Biochemist: Which surface of the target does the binder cover?

Structural biologist: The target is a HIT domain-containing protein from Betaproteobacteria. A helical minibinder of 74 residues covers its C-terminal helix, the loop leading into it, and neighbouring strands. Every structure and effect here comes from comparing computed models of the interface, and none is measured.

Biochemist: The target sequence is: MGCPLCDTDGGLVVAHTPRFRVVRVVDGDEARRFPAFYRLIWAEHVTEFSDLAVTDRHACMDAVTEIERVLRSLLAPTKVNLATLGNVVPHLHWHVIARFDWDSHFPAPVWAAAQRDEWPGGAAARLAQPLPSVDAAMARALATC

The starting binder is: NDEYRKEKTRQYYELEYELMKELAEQEQAALERAREEGGDEEALEAIREFYRESARRIRSFVVELLILNALRNQ

Predicted complex (target, then binder):
Amino acid sequence: MGCPLCDTDGGLVVAHTPRFRVVRVVDGDEARRFPAFYRLIWAEHVTEFSDLAVTDRHACMDAVTEIERVLRSLLAPTKVNLATLGNVVPHLHWHVIARFDWDSHFPAPVWAAAQRDEWPGGAAARLAQPLPSVDAAMARALATC
Amino acid sequence: NDEYRKEKTRQYYELEYELMKELAEQEQAALERAREEGGDEEALEAIREFYRESARRIRSFVVELLILNALRNQ
């Protein structure tokens, strides 16, 4: 099976550089349950973080850091989760996920069992700012990476 | 570099369009929910102002992106 991250954007593209793109996850249960769920997707198909040269590793982690800072600044999450994983899609990407103590899985990882019912009005409605505003700030913060 | 700037300009306008479209959809959903819950005109106007401010922020960030792009490589 081909690589979906080589073949598609992987979400709503908020920033794109020669090294990587950053997307918001917009489809499926992940987007519904965790509305401020971003991925940094490396442009070239490499499997592991250690496959990157040192300058690329630094650029990658600087960008991940900026995504986290935007989420913290605009949404005041209980915690931000950072993870690569990649067992299903072995194309290097970093998950950056704003977590709230009211979300359906807190304190469990987003891929584990739910801990409570989803908010009836939808998780996005509880955010301090609408997702398009967060995306615009994300794009601005990443423009100098 | 001229090609890169042109592509970035296109990307930023596309982003603005997508973000403003999503924001408008969210505003309509919020207004509809408020009406269903018995919100008065003051409550509805507060929702409209919240989304107007968000729209202003989006446009401001896109302007900054366009300026940064115009200044790229001098």

How would L15I with E18D change the interaction? In the binder's first helix, Leu15 grazes the target's Val13, Val14 and Ala139, and Glu18 grazes its Leu12.

Structural biologist: It is predicted to weaken it greatly, leaving no reliable placement for the binder. Isoleucine and aspartate both suit helices less well than the residues they replace, which may matter more than those light contacts. The starting design remains the running best.

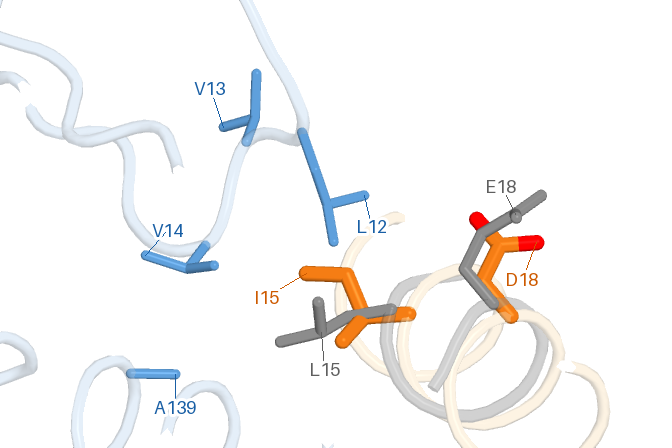
L15I and E18D overlaid on the earlier pose near target Leu12, Val13, Val14 and Ala139, with old side chains gray, new ones orange and target residues blue. The close-ups each come from a single predicted structure, whose polar contacts are dashed; the discussion ignores those that don't recur across predictions.

Biochemist: Are S60D and F61I, in the second helix, worth it? Ser60 has no lasting target contact, while Phe61 lies against the target's Ala136, Ala137 and Arg140.

Structural biologist: Probably, yes. A gain in binding is predicted, and this becomes the running best. Ile61 keeps Ala136 and Arg140, and Asp60 makes no lasting contact. The binder's Tyr4 now meets Pro18 and its Glu18 settles against Leu12, while its Ser54 loses Pro130 and its Leu68 loses Arg140. A smaller side chain at 61 may let the binder reseat, though neither change is tested alone.

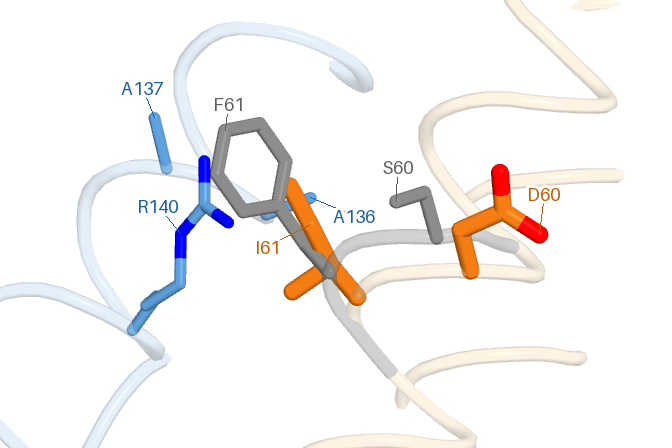
F61I and S60D with target Ala136, Ala137 and Arg140.

Biochemist: Do Q11M and F50L weaken the interaction? The binder's Gln11 rests on the target's His16, and its Phe50 on Pro130.

Structural biologist: Yes, predicted binding weakens, so we keep neither. The binder sits differently: Met11 has no steady partner, and Leu50 lies over the target's Val13 through His16. Giving up the original contacts may favor this poorer arrangement.

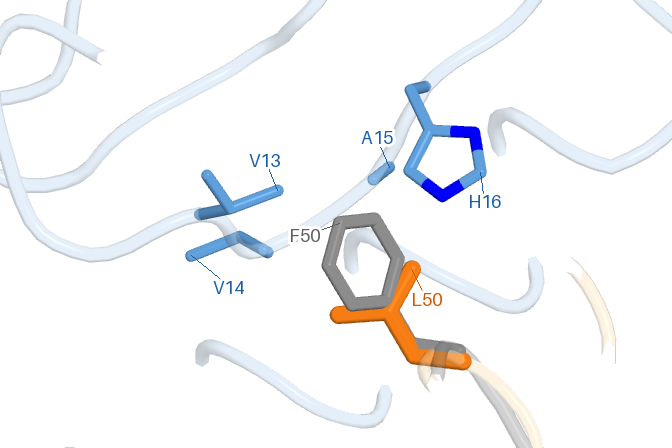
F50L with target Val13, Val14, Ala15 and His16, the old binder overlaid on the new pose.

Biochemist: Up, down or flat after L15Y and L65R? Leu15 skims the target's Val13, Val14 and Ala139, and Leu65 sits against Ala139.

Structural biologist: Far down in the prediction, with no dependable docking, so both are dropped. Tyrosine may be too bulky at 15, and arginine would bring positive charge to a nonpolar spot beside the target's Arg140.

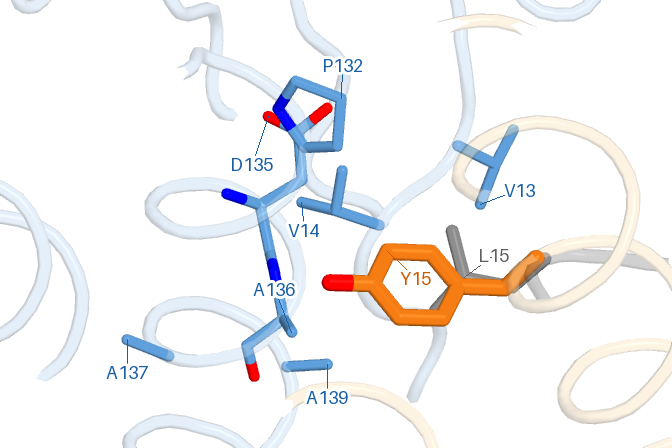
L15Y overlaid on the earlier pose near target Val13, Val14, Asp135 and Ala139.

Biochemist: Is binding diminished in the variant with F50K and R57T? Phe50 contacts the target's Pro130, and Arg57, also in the second helix, has no regular partner.

Structural biologist: No, it is predicted to be enhanced, giving a new running best. Lys50 still lies on Pro130, presumably through its hydrocarbon stem, and Thr57 stays off the target. The binder's Ser54 gains a hydrogen bond to Ser133. That bond may help, but I can't assign the gain to either change.

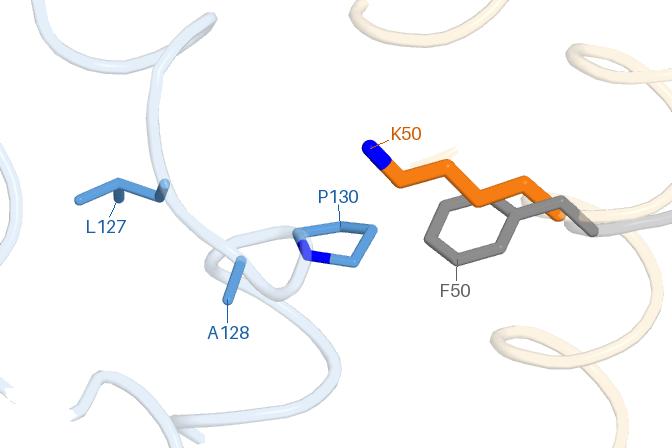
F50K with target Leu127, Ala128 and Pro130.

Biochemist: What would E22M and S54V do? Ser54 makes that hydrogen bond. The binder's Glu22 forms a salt bridge with the target's Arg24 and touches Pro132, but is close to the similarly charged Asp135.

Structural biologist: They are expected to weaken binding severely, and no convincing complex emerges. Methionine cannot form the salt bridge, nor valine the hydrogen bond, which probably outweighs any relief from Asp135. The running best stands.

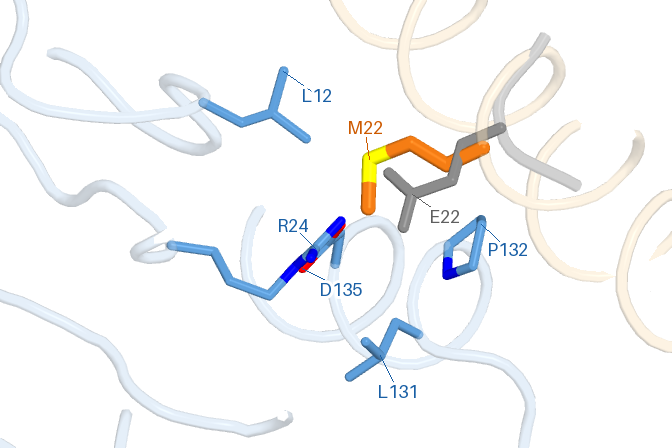
E22M overlaid on the earlier pose near target Arg24, Pro132 and Asp135.

Biochemist: Are Q11N and E64V worth making? Gln11 now just brushes the target's His16, while Glu64 lies along Arg140 and forms a salt bridge with it.

Structural biologist: Probably not. Predicted binding falls steeply and the binder's position becomes uncertain, so we leave them. Valine cannot pair with the arginine's charge, which is the likelier cause, although the shorter Asn11 may contribute.

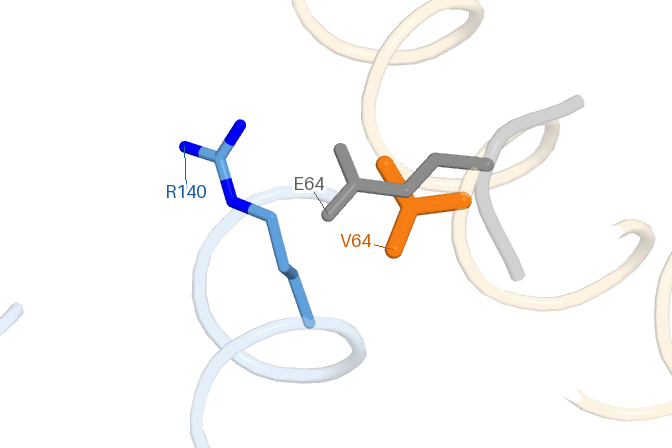
E64V overlaid on the earlier pose beside target Arg140.

Biochemist: Do Q26F and I58N weaken the interaction? Gln26, in the first helix, lightly touches the target's Pro130, Leu131 and Pro132. Ile58, in the second, nestles against Pro132, Ser133 and Ala136.

Structural biologist: Yes, heavily in the model, and neither is kept. Phe26 reaches Ala125, Gln129 and Pro130, while Asn58 retains only Ser133, with a hydrogen bond. The binder shifts, bringing its Leu15 onto Pro132 and Ala136 and its Glu18 onto Pro132. Its Lys8 loses a hydrogen bond to the His16 backbone, Glu18 leaves Leu12, and Leu19 leaves Asp135. A polar amide is probably a poor substitute for isoleucine on this largely nonpolar patch.

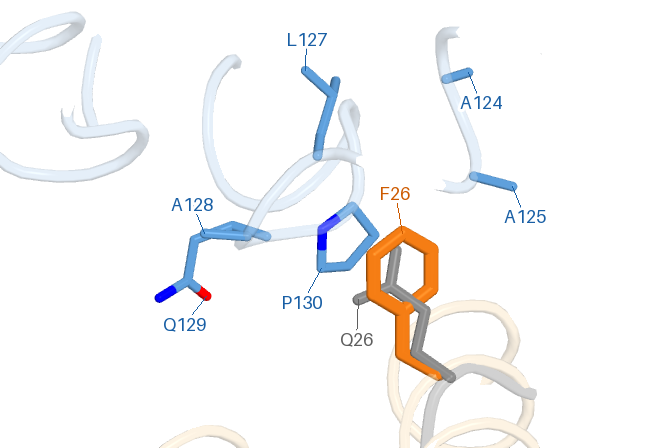
Q26F with target Ala125, Gln129 and Pro130, the old binder overlaid on the new pose.

Biochemist: Up, down or flat with I58A and L65M? Ile58 covers that same patch, and Leu65 the target's Ala139.

Structural biologist: Well down, by prediction, so the running best holds. Ala58 only skims Pro132 and Ala136. Met65 keeps Ala139 and adds Arg140, and the binder's Gln11 gains a hydrogen bond to His16. Since the other contacts grow, the lost bulk at 58 is the likelier explanation.

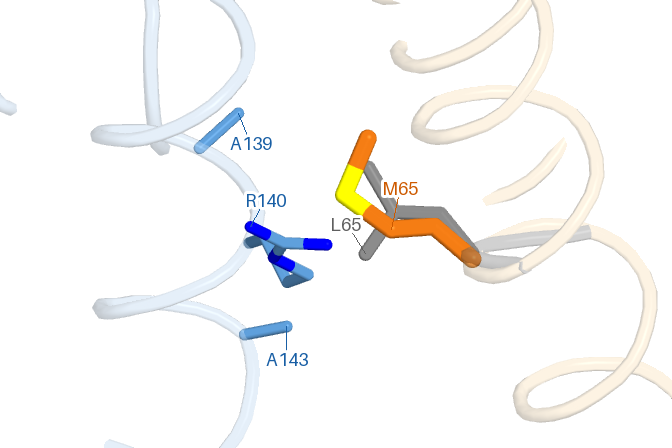
L65M with target Ala139, Arg140 and Ala143.

Biochemist: Is binding diminished with E22Y and Q26F? Glu22 pairs with the target's Arg24 beside Pro132, and Gln26 grazes Pro130 through Pro132.

Structural biologist: Yes, greatly diminished in the prediction, with no trustworthy pose, so both go. Tyrosine cannot replace the salt bridge, and the added rings may crowd the loop. Each change echoes an earlier losing variant, so either could be responsible.

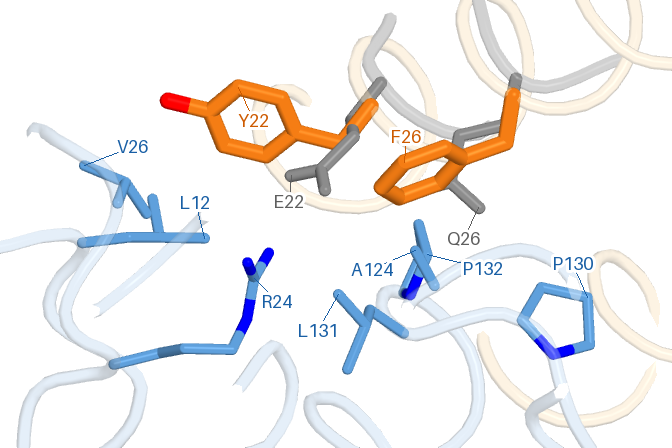
E22Y and Q26F overlaid on the earlier pose near target Arg24, Pro130, Leu131 and Pro132.

Biochemist: How would S54T and I58Y affect things? Ser54 hydrogen-bonds to the target's Ser133, and Ile58 fits against Pro132, Ser133 and Ala136.

Structural biologist: They would weaken predicted binding sharply, leaving the docking unresolved, and we keep neither. Threonine preserves a hydroxyl but adds a branch, and tyrosine may overfill the space at 58. Taken with asparagine and alanine, this suggests that position needs a medium-sized hydrophobic residue.

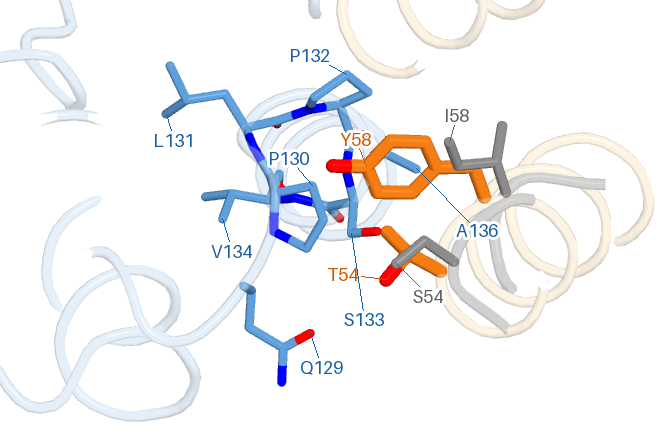
I58Y and S54T overlaid on the earlier pose near target Pro132, Ser133 and Ala136.

Biochemist: Would K8I and L19F be worthwhile? In the first helix, Lys8 hydrogen-bonds to the target's His16 backbone, and Leu19 presses against Pro132, Asp135 and Ala136.

Structural biologist: Probably not. A large loss of binding is predicted, without a credible bound arrangement, so they are set aside. Isoleucine's side chain cannot donate that hydrogen bond, and phenylalanine may be too large against the target helix.

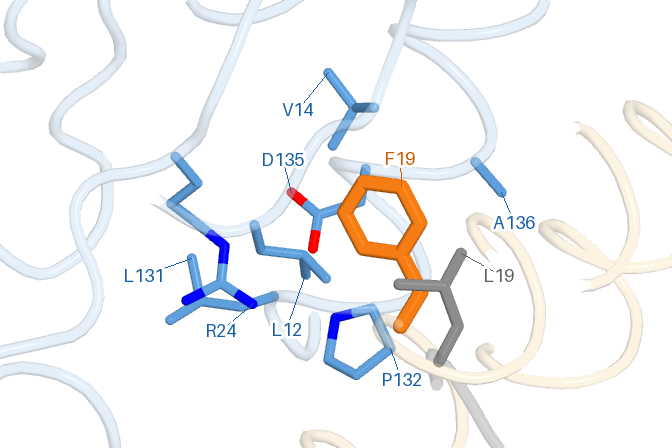
L19F overlaid on the earlier pose near target Pro132, Asp135 and Ala136.

Biochemist: Do E18A and Q26D weaken the interaction? Glu18 leans on the target's Leu12, and Gln26 brushes Pro130 through Pro132.

Structural biologist: No, the modelled interaction tightens, making this the running best. Ala18 only grazes Leu12, and Asp26 grazes Pro130 and Pro132, so the contacts don't explain the gain. Alanine's preference for helices might contribute.

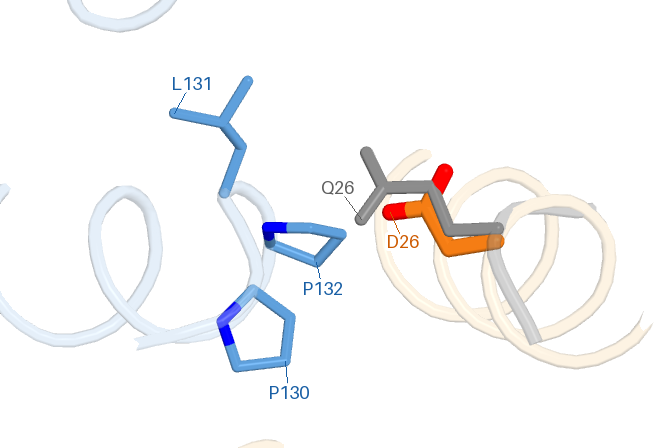
Q26D with target Pro130, Leu131 and Pro132.

Biochemist: Up, down or flat after D26N and L68H? Asp26 has those faint proline contacts, and Leu68, late in the second helix, skims the target's Ala143 and Thr144.

Structural biologist: About flat in the prediction, so the running best stays. Asn26 just reaches Pro132, and His68 just reaches Ala143. Both positions look peripheral, and a negative charge at 26 seems unnecessary.

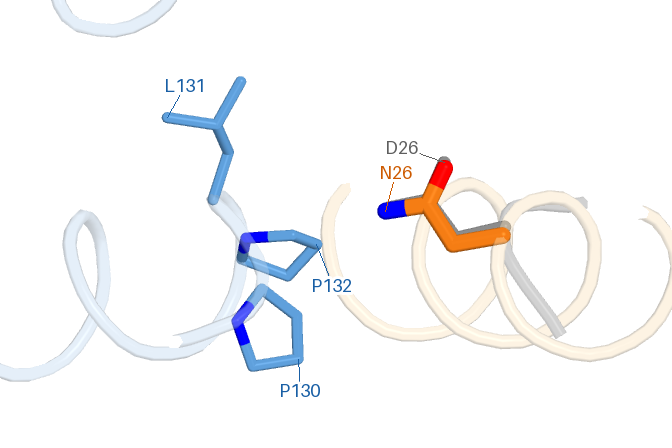
D26N with target Pro130, Leu131 and Pro132.

Biochemist: Is binding diminished by R33K and L65Y? Arg33, in the first helix, lies against the target's Gly121 and hydrogen-bonds to its backbone. Leu65 sits on Ala139.

Structural biologist: Yes, predicted binding is much diminished, and both are discarded. Lys33 retains only a light touch on Gly121, and Tyr65 contacts Ala143 instead of Ala139. The binder's Tyr4 loses Pro18, and its Glu64 no longer lies snugly along Arg140. Lysine may lack the reach for that bond, while tyrosine may push the helix away.

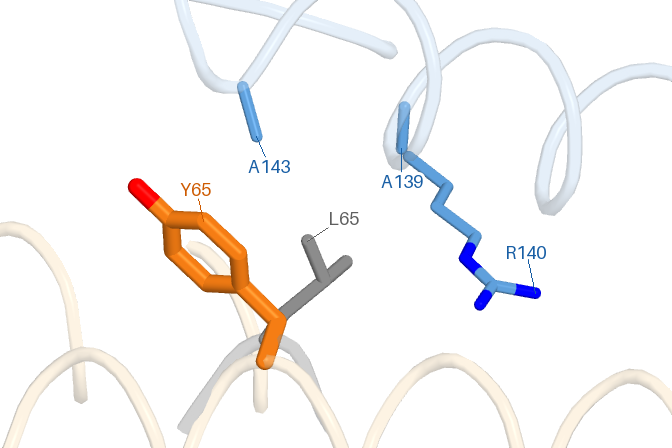
L65Y with target Ala139, Arg140 and Ala143.

Biochemist: How would K50F and T57V change the interaction? Lys50 rests on the target's Pro130, and Thr57 has no persistent contact.

Structural biologist: They likely wouldn't change predicted binding, so the running best remains. Phe50 also rests on Pro130, Val57 stays clear, and the binder's Ser54 loses its hydrogen bond to Ser133. Neither lysine nor that bond seems essential, so the earlier gain may owe more to removing Arg57.

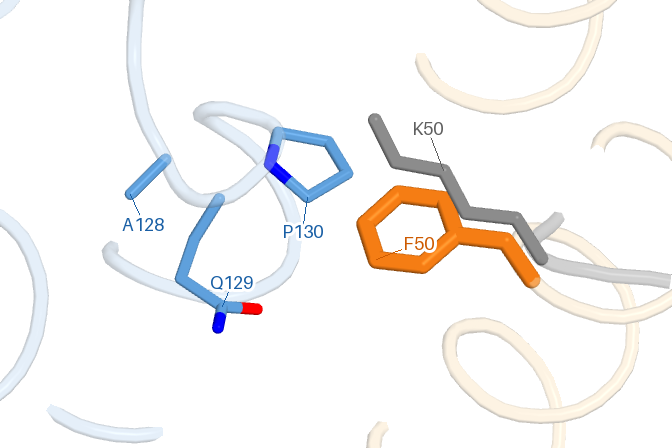
K50F with target Ala128, Gln129 and Pro130.

Biochemist: Which design comes out best overall?

Structural biologist: The one carrying E18A, Q26D, F50K, R57T, S60D and F61I. It is predicted to bind far better than the start, with a confidently modelled interface.

Its sequence is: NDEYRKEKTRQYYELEYALMKELAEDEQAALERAREEGGDEEALEAIREKYRESARTIRDIVVELLILNALRNQ

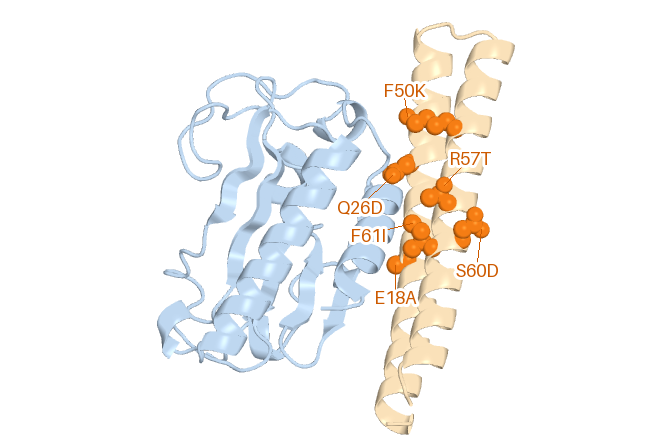
The final complex, with the target pale blue, the binder pale orange and side chains that differ from the start as orange spheres.

Biochemist: What does this target want from a binder?

Structural biologist: The predictions favor medium-sized aliphatic side chains along the target's helix and loop: binder Leu19, Leu23 and Ile58 around Pro132, Ile61 on Ala136, and Leu65 on Ala139, with Leu15 on the strand's Val14. Binder Tyr51 and either lysine or phenylalanine at 50 cover Pro130.

Around that core, they favor acidic binder residues at 22 and 64, facing Arg24 and Arg140, and long hydrogen-bond donors, Lys8 and Arg33, reaching the backbone of His16 and Gly121. Small residues suit binder positions 18, 26 and 54.

Because changes come in pairs, individual blame is uncertain. Still, the models argue against removing those salt bridges or backbone hydrogen bonds, shrinking Ile58 or making it polar, and putting aromatic rings at binder positions 15, 19, 22, 26, 58 or 65.